# A nanobody against a Bacteroidia phosphopantetheine attachment site

A lone methionine sits on a helix of the target, in a patch of nonpolar side chains bordered by glutamates. The target is a phosphopantetheine attachment site domain from Bacteroidia, and the binder modelled against this patch is a 120-residue nanobody.

Target sequence: MDLKEFIEKFAEVIEVEDIESLNGDTDFRDLDEWSSLSVMLLVAFFDEEFEKEIGDSAIKECSTIEDLYKIAIG

Starting nanobody: QVQLVESGGGMVQPGGSLRLSCAASGFTSGISVESWVRRAPGKGPEWVSTILVSRGLIDYADSVKGRFTISRDNAKNTLYLQMNSLKPEDTALYYCAKIVISKRPTYHYWGQGTQVTVSS

Folding the sequences together gives this model.
Amino acid sequence: MDLKEFIEKFAEVIEVEDIESLNGDTDFRDLDEWSSLSVMLLVAFFDEEFEKEIGDSAIKECSTIEDLYKIAIG
Amino acid sequence: QVQLVESGGGMVQPGGSLRLSCAASGFTSGISVESWVRRAPGKGPEWVSTILVSRGLIDYADSVKGRFTISRDNAKNTLYLQMNSLKPEDTALYYCAKIVISKRPTYHYWGQGTQVTVSS
Repeated sequence: MDLKEFIEKFAEVIEVEDIESLNGDTDFRDLDEWSSLSVMLLVAFFDEEFEKEIGDSAIKECSTIEDLYKIAIG
Repeated sequence: QVQLVESGGGMVQPGGSLRLSCAASGFTSGISVESWVRRAPGKGPEWVSTILVSRGLIDYADSVKGRFTISRDNAKNTLYLQMNSLKPEDTALYYCAKIVISKRPTYHYWGQGTQVTVSS
């Protein structure tokens, strides 16, 4: 999965309305759609798509969508 | 397709308790994230609580911690919210949501809501 596909799937999971505004440099916590629910959604997303357990601490160290992507493919 | 039906809302005095149910019907495959979200009069949606069944993880909004308990009966495919020590500020339309994450498209399902009114 490349970065563009990851961004599209991220937007689908978080239910971002303006997907075209997103890129790898987007700070995901600045999104209006971002909430405490989003952390649980990301955990489920990584489990299902990448078979990776990602915890709260790893997400806290991330700022951008590309940061999350690097964990997903790493 | 999935249908979600909330029930258990009603009128209750401050300090009272209610138990909300969200019965799900239909088939799902993938990892389910199940939530309660509420909308008070004149306000936007407020996340209340989430359970991630696959990992048994549970979280709550700070405003309800210690008063509300989310749980699930897997055999009945039903999500619950036990609400204790209710306050007037808990008055809202309560929705359940089910987000199914799969290697196919993510699916977002919402119920129609059940009204909770806390007043003297």

Every structure and binding outcome here is a computed prediction, with no experiment behind it. Residues are numbered sequentially along each chain, without an antibody numbering scheme. Each step makes one replacement in the current lead, the best design so far.

## CDR2 beside target V43 and E53

The first step is R55G, and bearing this replacement, the binder is predicted to bind the target less strongly. In the starting design, R55 of the CDR2 loop lies against target V43 and E53 and forms a salt bridge with the latter. With glycine, no reliable pose emerges, so the new contacts cannot be read. Losing both the long side chain and its positive charge is a plausible cause. The starting design remains the current lead.

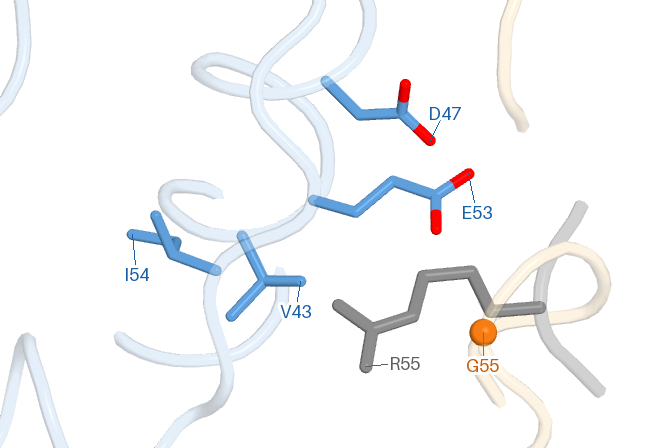
R55G is shown with the old side chain in gray, the new residue in orange, and target V43, D47, E53 and I54 in blue. Each close-up shows one of several predicted models, with close polar atoms joined by dashes; the text goes by what most predictions agree on, which may be fewer bonds.

## CDR3 at the end of the target's first helix

The H108R form of the binder is predicted to grip the target more tightly. In CDR3, H108 rests on target E15 and hydrogen bonds to it and to the backbone of target E12. Arginine keeps the packing and the backbone bond, adds a hydrogen bond to the backbone of target V13, and forms a salt bridge with E15.

Histidine is mostly neutral at physiological pH, whereas arginine is positive, longer and richer in hydrogen bond donors. That probably suits a helix end, where free backbone carbonyls lie beside an acidic side chain. Although binder I101 loses its contact with target L41, H108R is carried forward.

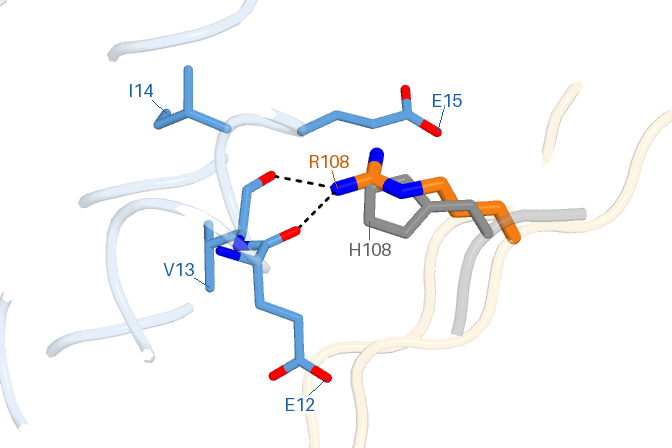
H108R is shown with target E12, V13, I14 and E15.

With R108P, the modelled binder appears to bind the target less tightly. Proline only grazes target E15, giving up the salt bridge and the bonds to the backbone of E12 and V13. Elsewhere, binder K103 stops resting on target E48. Proline has neither a charge nor a hydrogen bond donor, which likely explains the decline, and R108 stays.

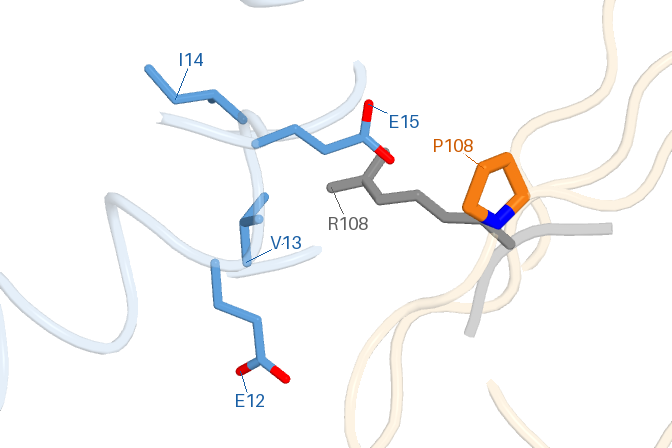
R108P appears beside target E12, V13, I14 and E15.

## Along the target's methionine-bearing helix

The D59R mutant is expected to bind the target about as well as the current lead does. In CDR2, D59 has only marginal contact with target M40. Arginine lies against target V39 and M40 and makes a salt bridge with target D56. The added contacts look attractive but bring no clear predicted gain, so the current lead keeps D59.

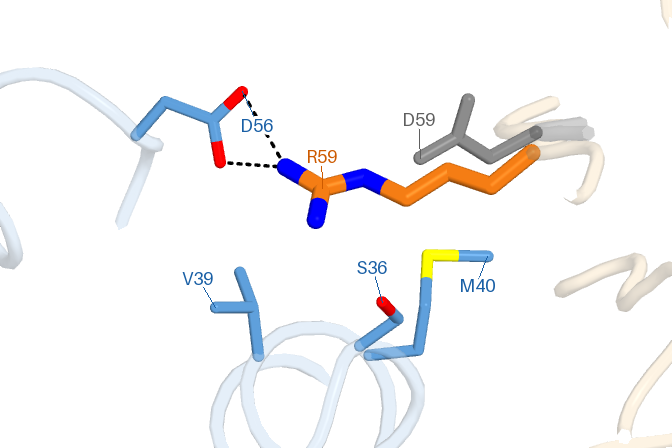
D59R is shown with target S36, V39, M40 and D56.

Honestly, the I101V mutant looks like a wash in the prediction. From CDR3, I101 nestles against target V13, A44, F45 and E48. Valine, one carbon smaller, retains only A44 and F45. A branched nonpolar side chain covering that pair may be enough here, but there is no advantage, and I101 stays.

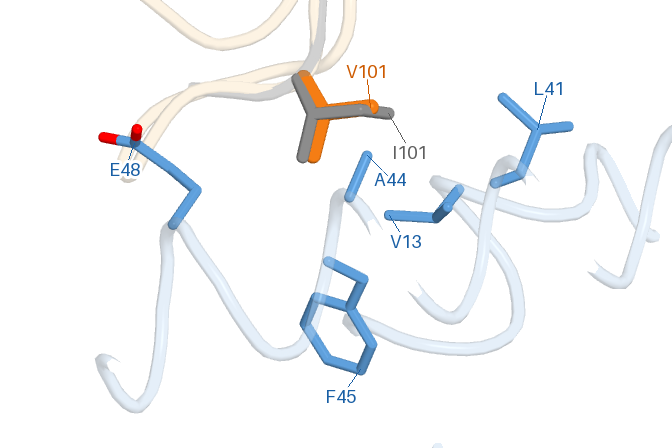
I101V appears among target V13, L41, A44, F45 and E48.

## CDR3 along the acidic border

Bearing the P105G replacement, the binder is predicted to bind the target more strongly. Proline and glycine both merely brush target E12, so direct contact does not explain the gain. Elsewhere in the loop, binder I101 regains its packing against target L41. Glycine allows backbone angles that proline forbids, and it may let CDR3 settle more comfortably on the target. P105G joins H108R in the current lead.

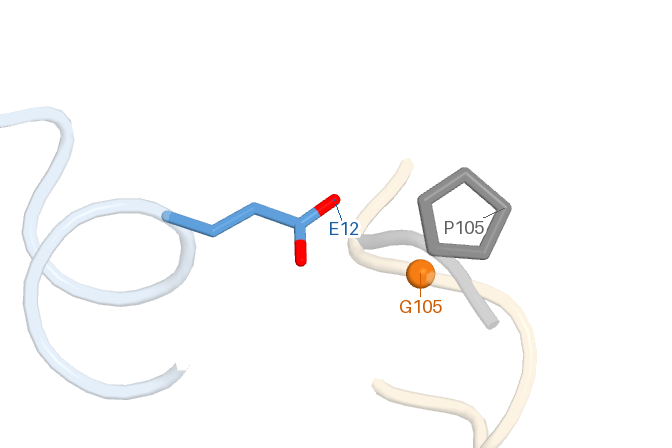
P105G is shown with target E12.

The S102Y form of the binder is computed to grip the target less tightly. Like serine, the much larger tyrosine only skims target E48 and E49. Binder K103 gains a backbone hydrogen bond to target K9, but binder V33 loses contact with target M40, as does binder I101 with target L41. The ring may shift the binder away from the nonpolar patch while adding little of its own. S102 is retained.

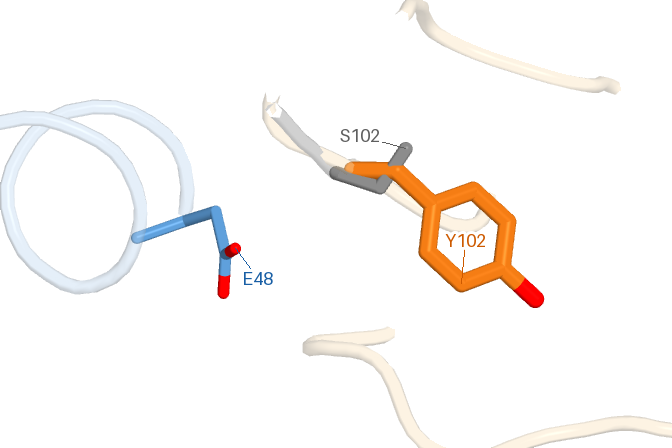
S102Y appears beside target E48.

With R108G, the binder appears in the model to bind the target less tightly. Glycine holds no lasting contact with the target, where arginine pairs with target E15 and bonds to the backbone of E12 and V13. Since flexible glycine and rigid proline both fall short, the missing side chain is a likelier cause than backbone stiffness. The current lead is unchanged.

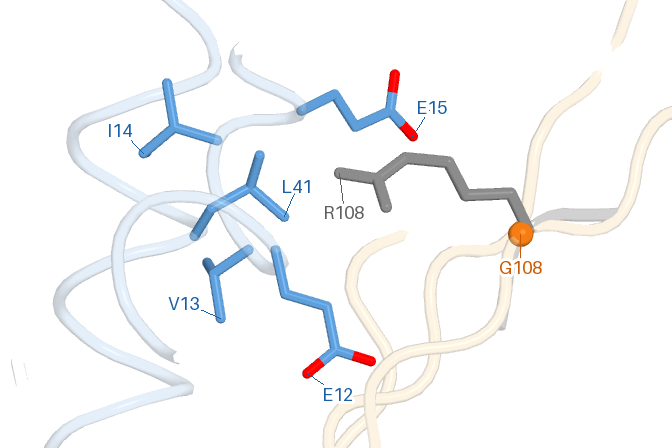
R108G is shown with target E12, V13, I14, E15 and L41.

The R108H mutant, which restores the starting residue, is expected to bind the target less avidly than the current lead. Histidine still leans on target E15 but lacks arginine's salt bridge and its bonds to the target backbone. Farther away, binder V33 parts from target M40, and binder R55 loses its salt bridge with target E53. Simply touching E15 seems a poor substitute for pairing with its charge, and R108 stays.

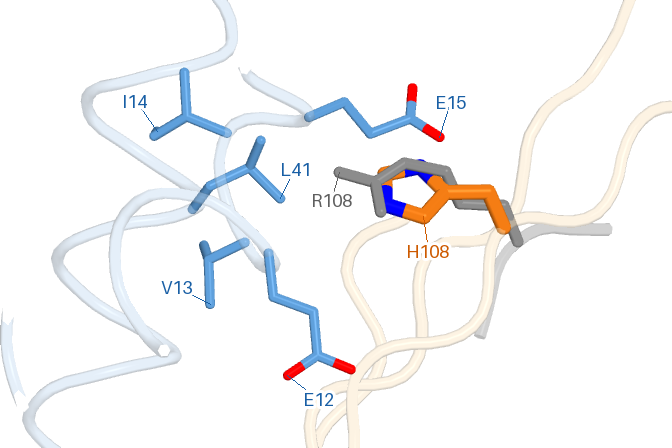
R108H appears with target E12, V13, I14, E15 and L41.

## CDR2 and CDR3 at either end of the methionine-bearing helix

The T50V mutant, frankly, looks like a draw in predicted binding. Threonine and valine have nearly the same shape, with a methyl replacing the hydroxyl, and either one at this CDR2 position sits against target L37 and M40. This suggests that the fit matters more than the hydroxyl. The current lead keeps T50.

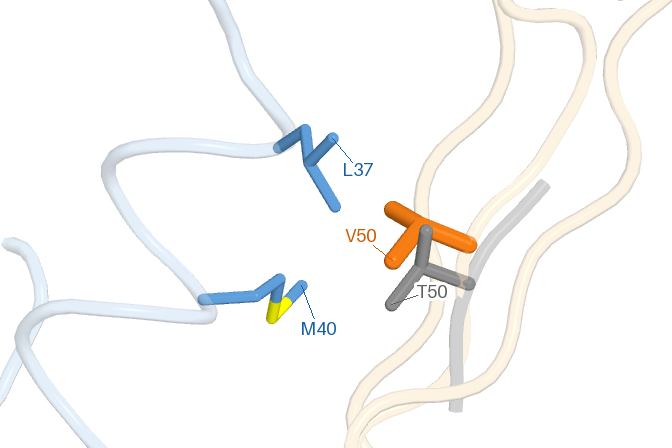
T50V is shown with target L37 and M40.

Bearing K103R, the binder is predicted to bind the target with essentially unchanged strength. In CDR3, K103 lies along target E48 and hydrogen bonds to its backbone. Arginine does the same, while also contacting target E49 and forming a salt bridge with target E51. Surface charges must shed water to pair up, which may offset the benefit. K103 remains.

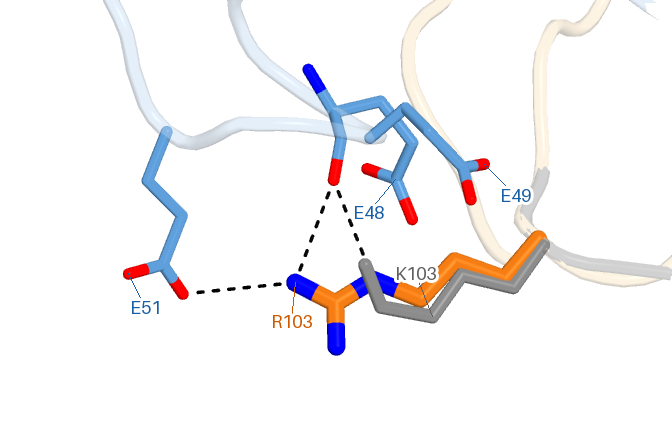
K103R appears with target E48, E49 and E51.

## The CDR2 loop and its surroundings

The V53E form of the binder is predicted to grip the target more tightly. Neither valine nor glutamate at binder position 53 makes a persistent contact with the target, and the new residue should not be confused with the target's own E53. The contact that appears is in another loop, where binder T106 now rests against target V13. An indirect effect on loop shape is possible, but the contacts do not establish a cause. V53E is carried forward with H108R and P105G.

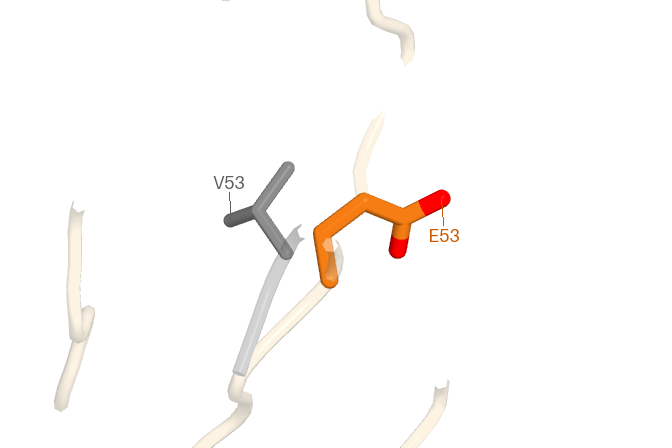
V53E is shown with no target residue near enough to be drawn.

## CDR3 and the target's glutamates

With R108H, now made alongside V53E, the modelled binder appears to bind the target less tightly. This time histidine hydrogen bonds to target E15 as well as resting on it. The salt bridge and the bonds to the backbone of target E12 and V13 are still lost, and binder I101 no longer reaches V13. The preference for arginine thus holds in each background tried, and R108 stays.

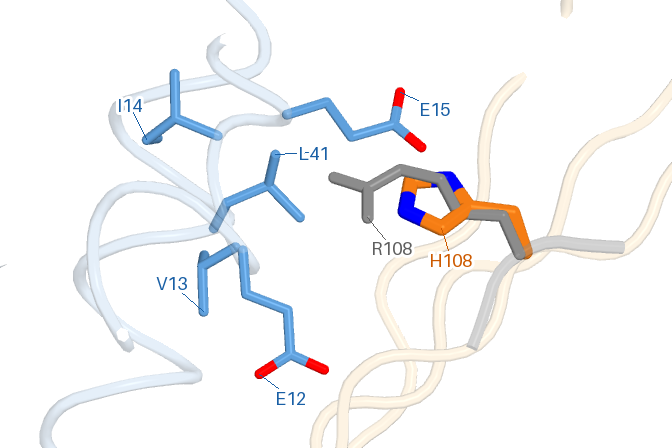
R108H is shown beside target E12, V13, I14, E15 and L41.

The T106P mutant should, by prediction, bind the target much as the current lead does. T106 touches target E12 and V13 and hydrogen bonds through its backbone to E12. Proline keeps only the packing against E12. Binder L52 also loses contact with target A44, and binder I101 with target L41. The contacts do not explain why these losses cost so little. T106 is kept.

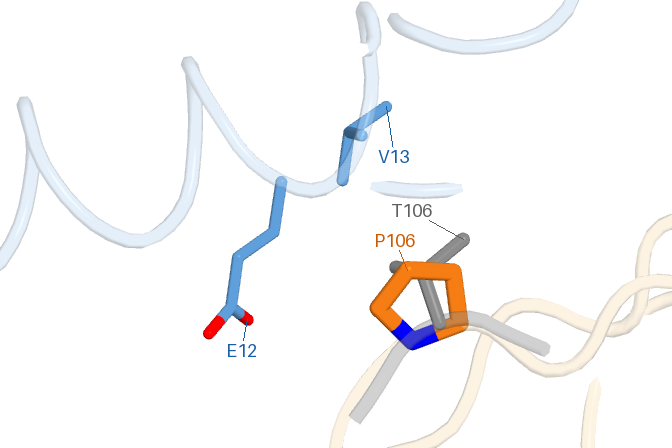
T106P appears with target E12 and V13.

In all honesty, K103R, repeated in the lead that carries V53E, again looks like a wash in the prediction. Here lysine has a salt bridge with target E48 and a hydrogen bond to its backbone. Arginine lies against target E48 and E49, bonds to the backbone of both, and makes its salt bridge with target E51 instead. Meanwhile, binder R55 comes away from target V43, and binder I101 from target E48. Either positive side chain seems to serve at this acidic edge, and K103 stays.

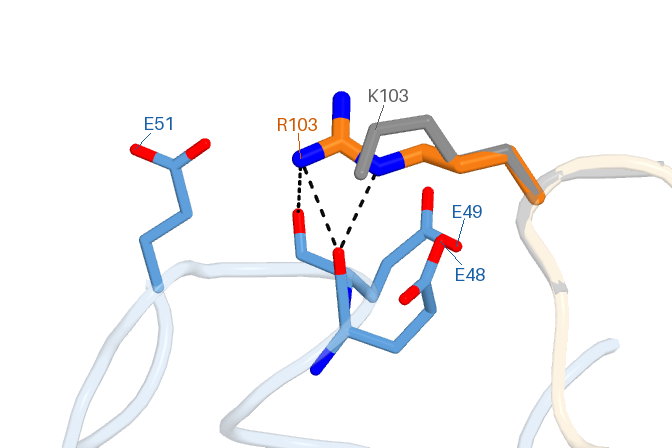
K103R is shown beside target E48, E49 and E51.

## CDR1 facing target L41

Bearing the V33W replacement, the binder is predicted to bind the target far less strongly. V33 in CDR1 fits against target L41, a compact pairing of nonpolar side chains. With tryptophan, the binder has no dependable placement on the target. The likely reason is that the large indole ring cannot fit in valine's space and holds the surfaces apart, though there is no trustworthy structure to confirm a clash. V33 is retained.

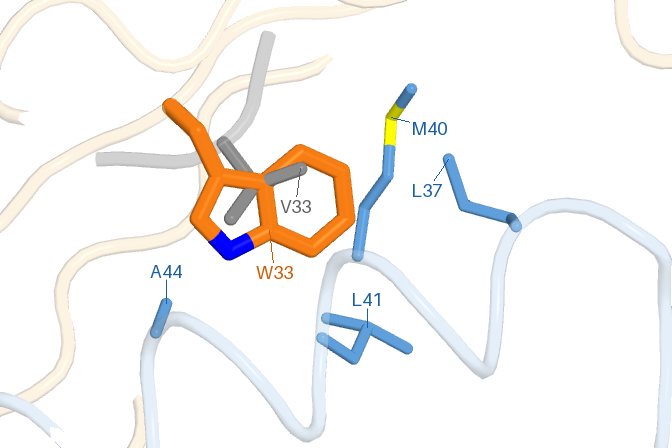
V33W appears with target L37, M40, L41 and A44.

## The whole interface

The best design overall carries V53E, P105G and H108R. It is predicted to bind far better than the starting nanobody, and its interface is modelled with confidence.

Final nanobody: QVQLVESGGGMVQPGGSLRLSCAASGFTSGISVESWVRRAPGKGPEWVSTILESRGLIDYADSVKGRFTISRDNAKNTLYLQMNSLKPEDTALYYCAKIVISKRGTYRYWGQGTQVTVSS

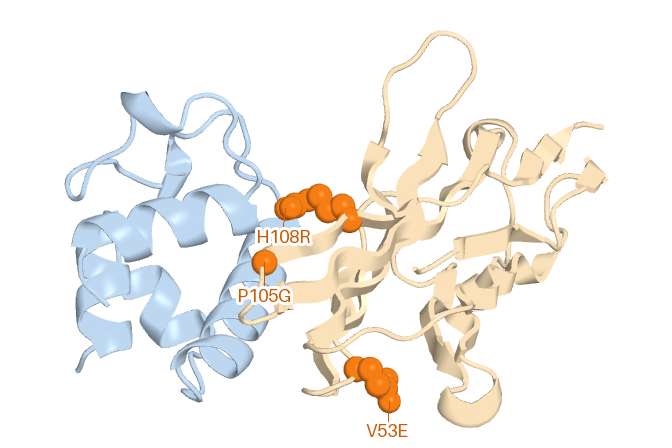
The final complex is shown with the target in pale blue, the binder in pale orange, and the side chains that differ from the start as orange spheres.

The predictions favor a binder that covers the target's nonpolar helix with small or medium, largely aliphatic side chains. Binder T50 and L57 meet target M40, binder V33 and I99 meet target L41, and binder I31, L52 and I101 gather around target A44. At the edge, framework residue W47 rests on target S36. Valine is tolerated at binder positions 50 and 101, while the roles of I31, W47, L52, L57 and I99 rest on modelled contacts alone.

Around that patch, the predictions favor positive side chains placed against particular acidic residues. The clearest case is binder R108, which pairs with target E15 and bonds to the neighboring backbone. Binder R55 pairs with target D47 and E53 in the final design, and either lysine or arginine suits binder position 103 beside target E48. Further salt bridges do not automatically help, as D59R shows. Glycine at binder position 105 and glutamate at binder position 53 are also favored, apparently for indirect reasons.

The predictions argue against glycine at binder position 55, against histidine, proline or glycine at 108, and against tyrosine at 102. Above all, they favor keeping a compact valine at binder position 33 and avoiding the bulk of tryptophan there.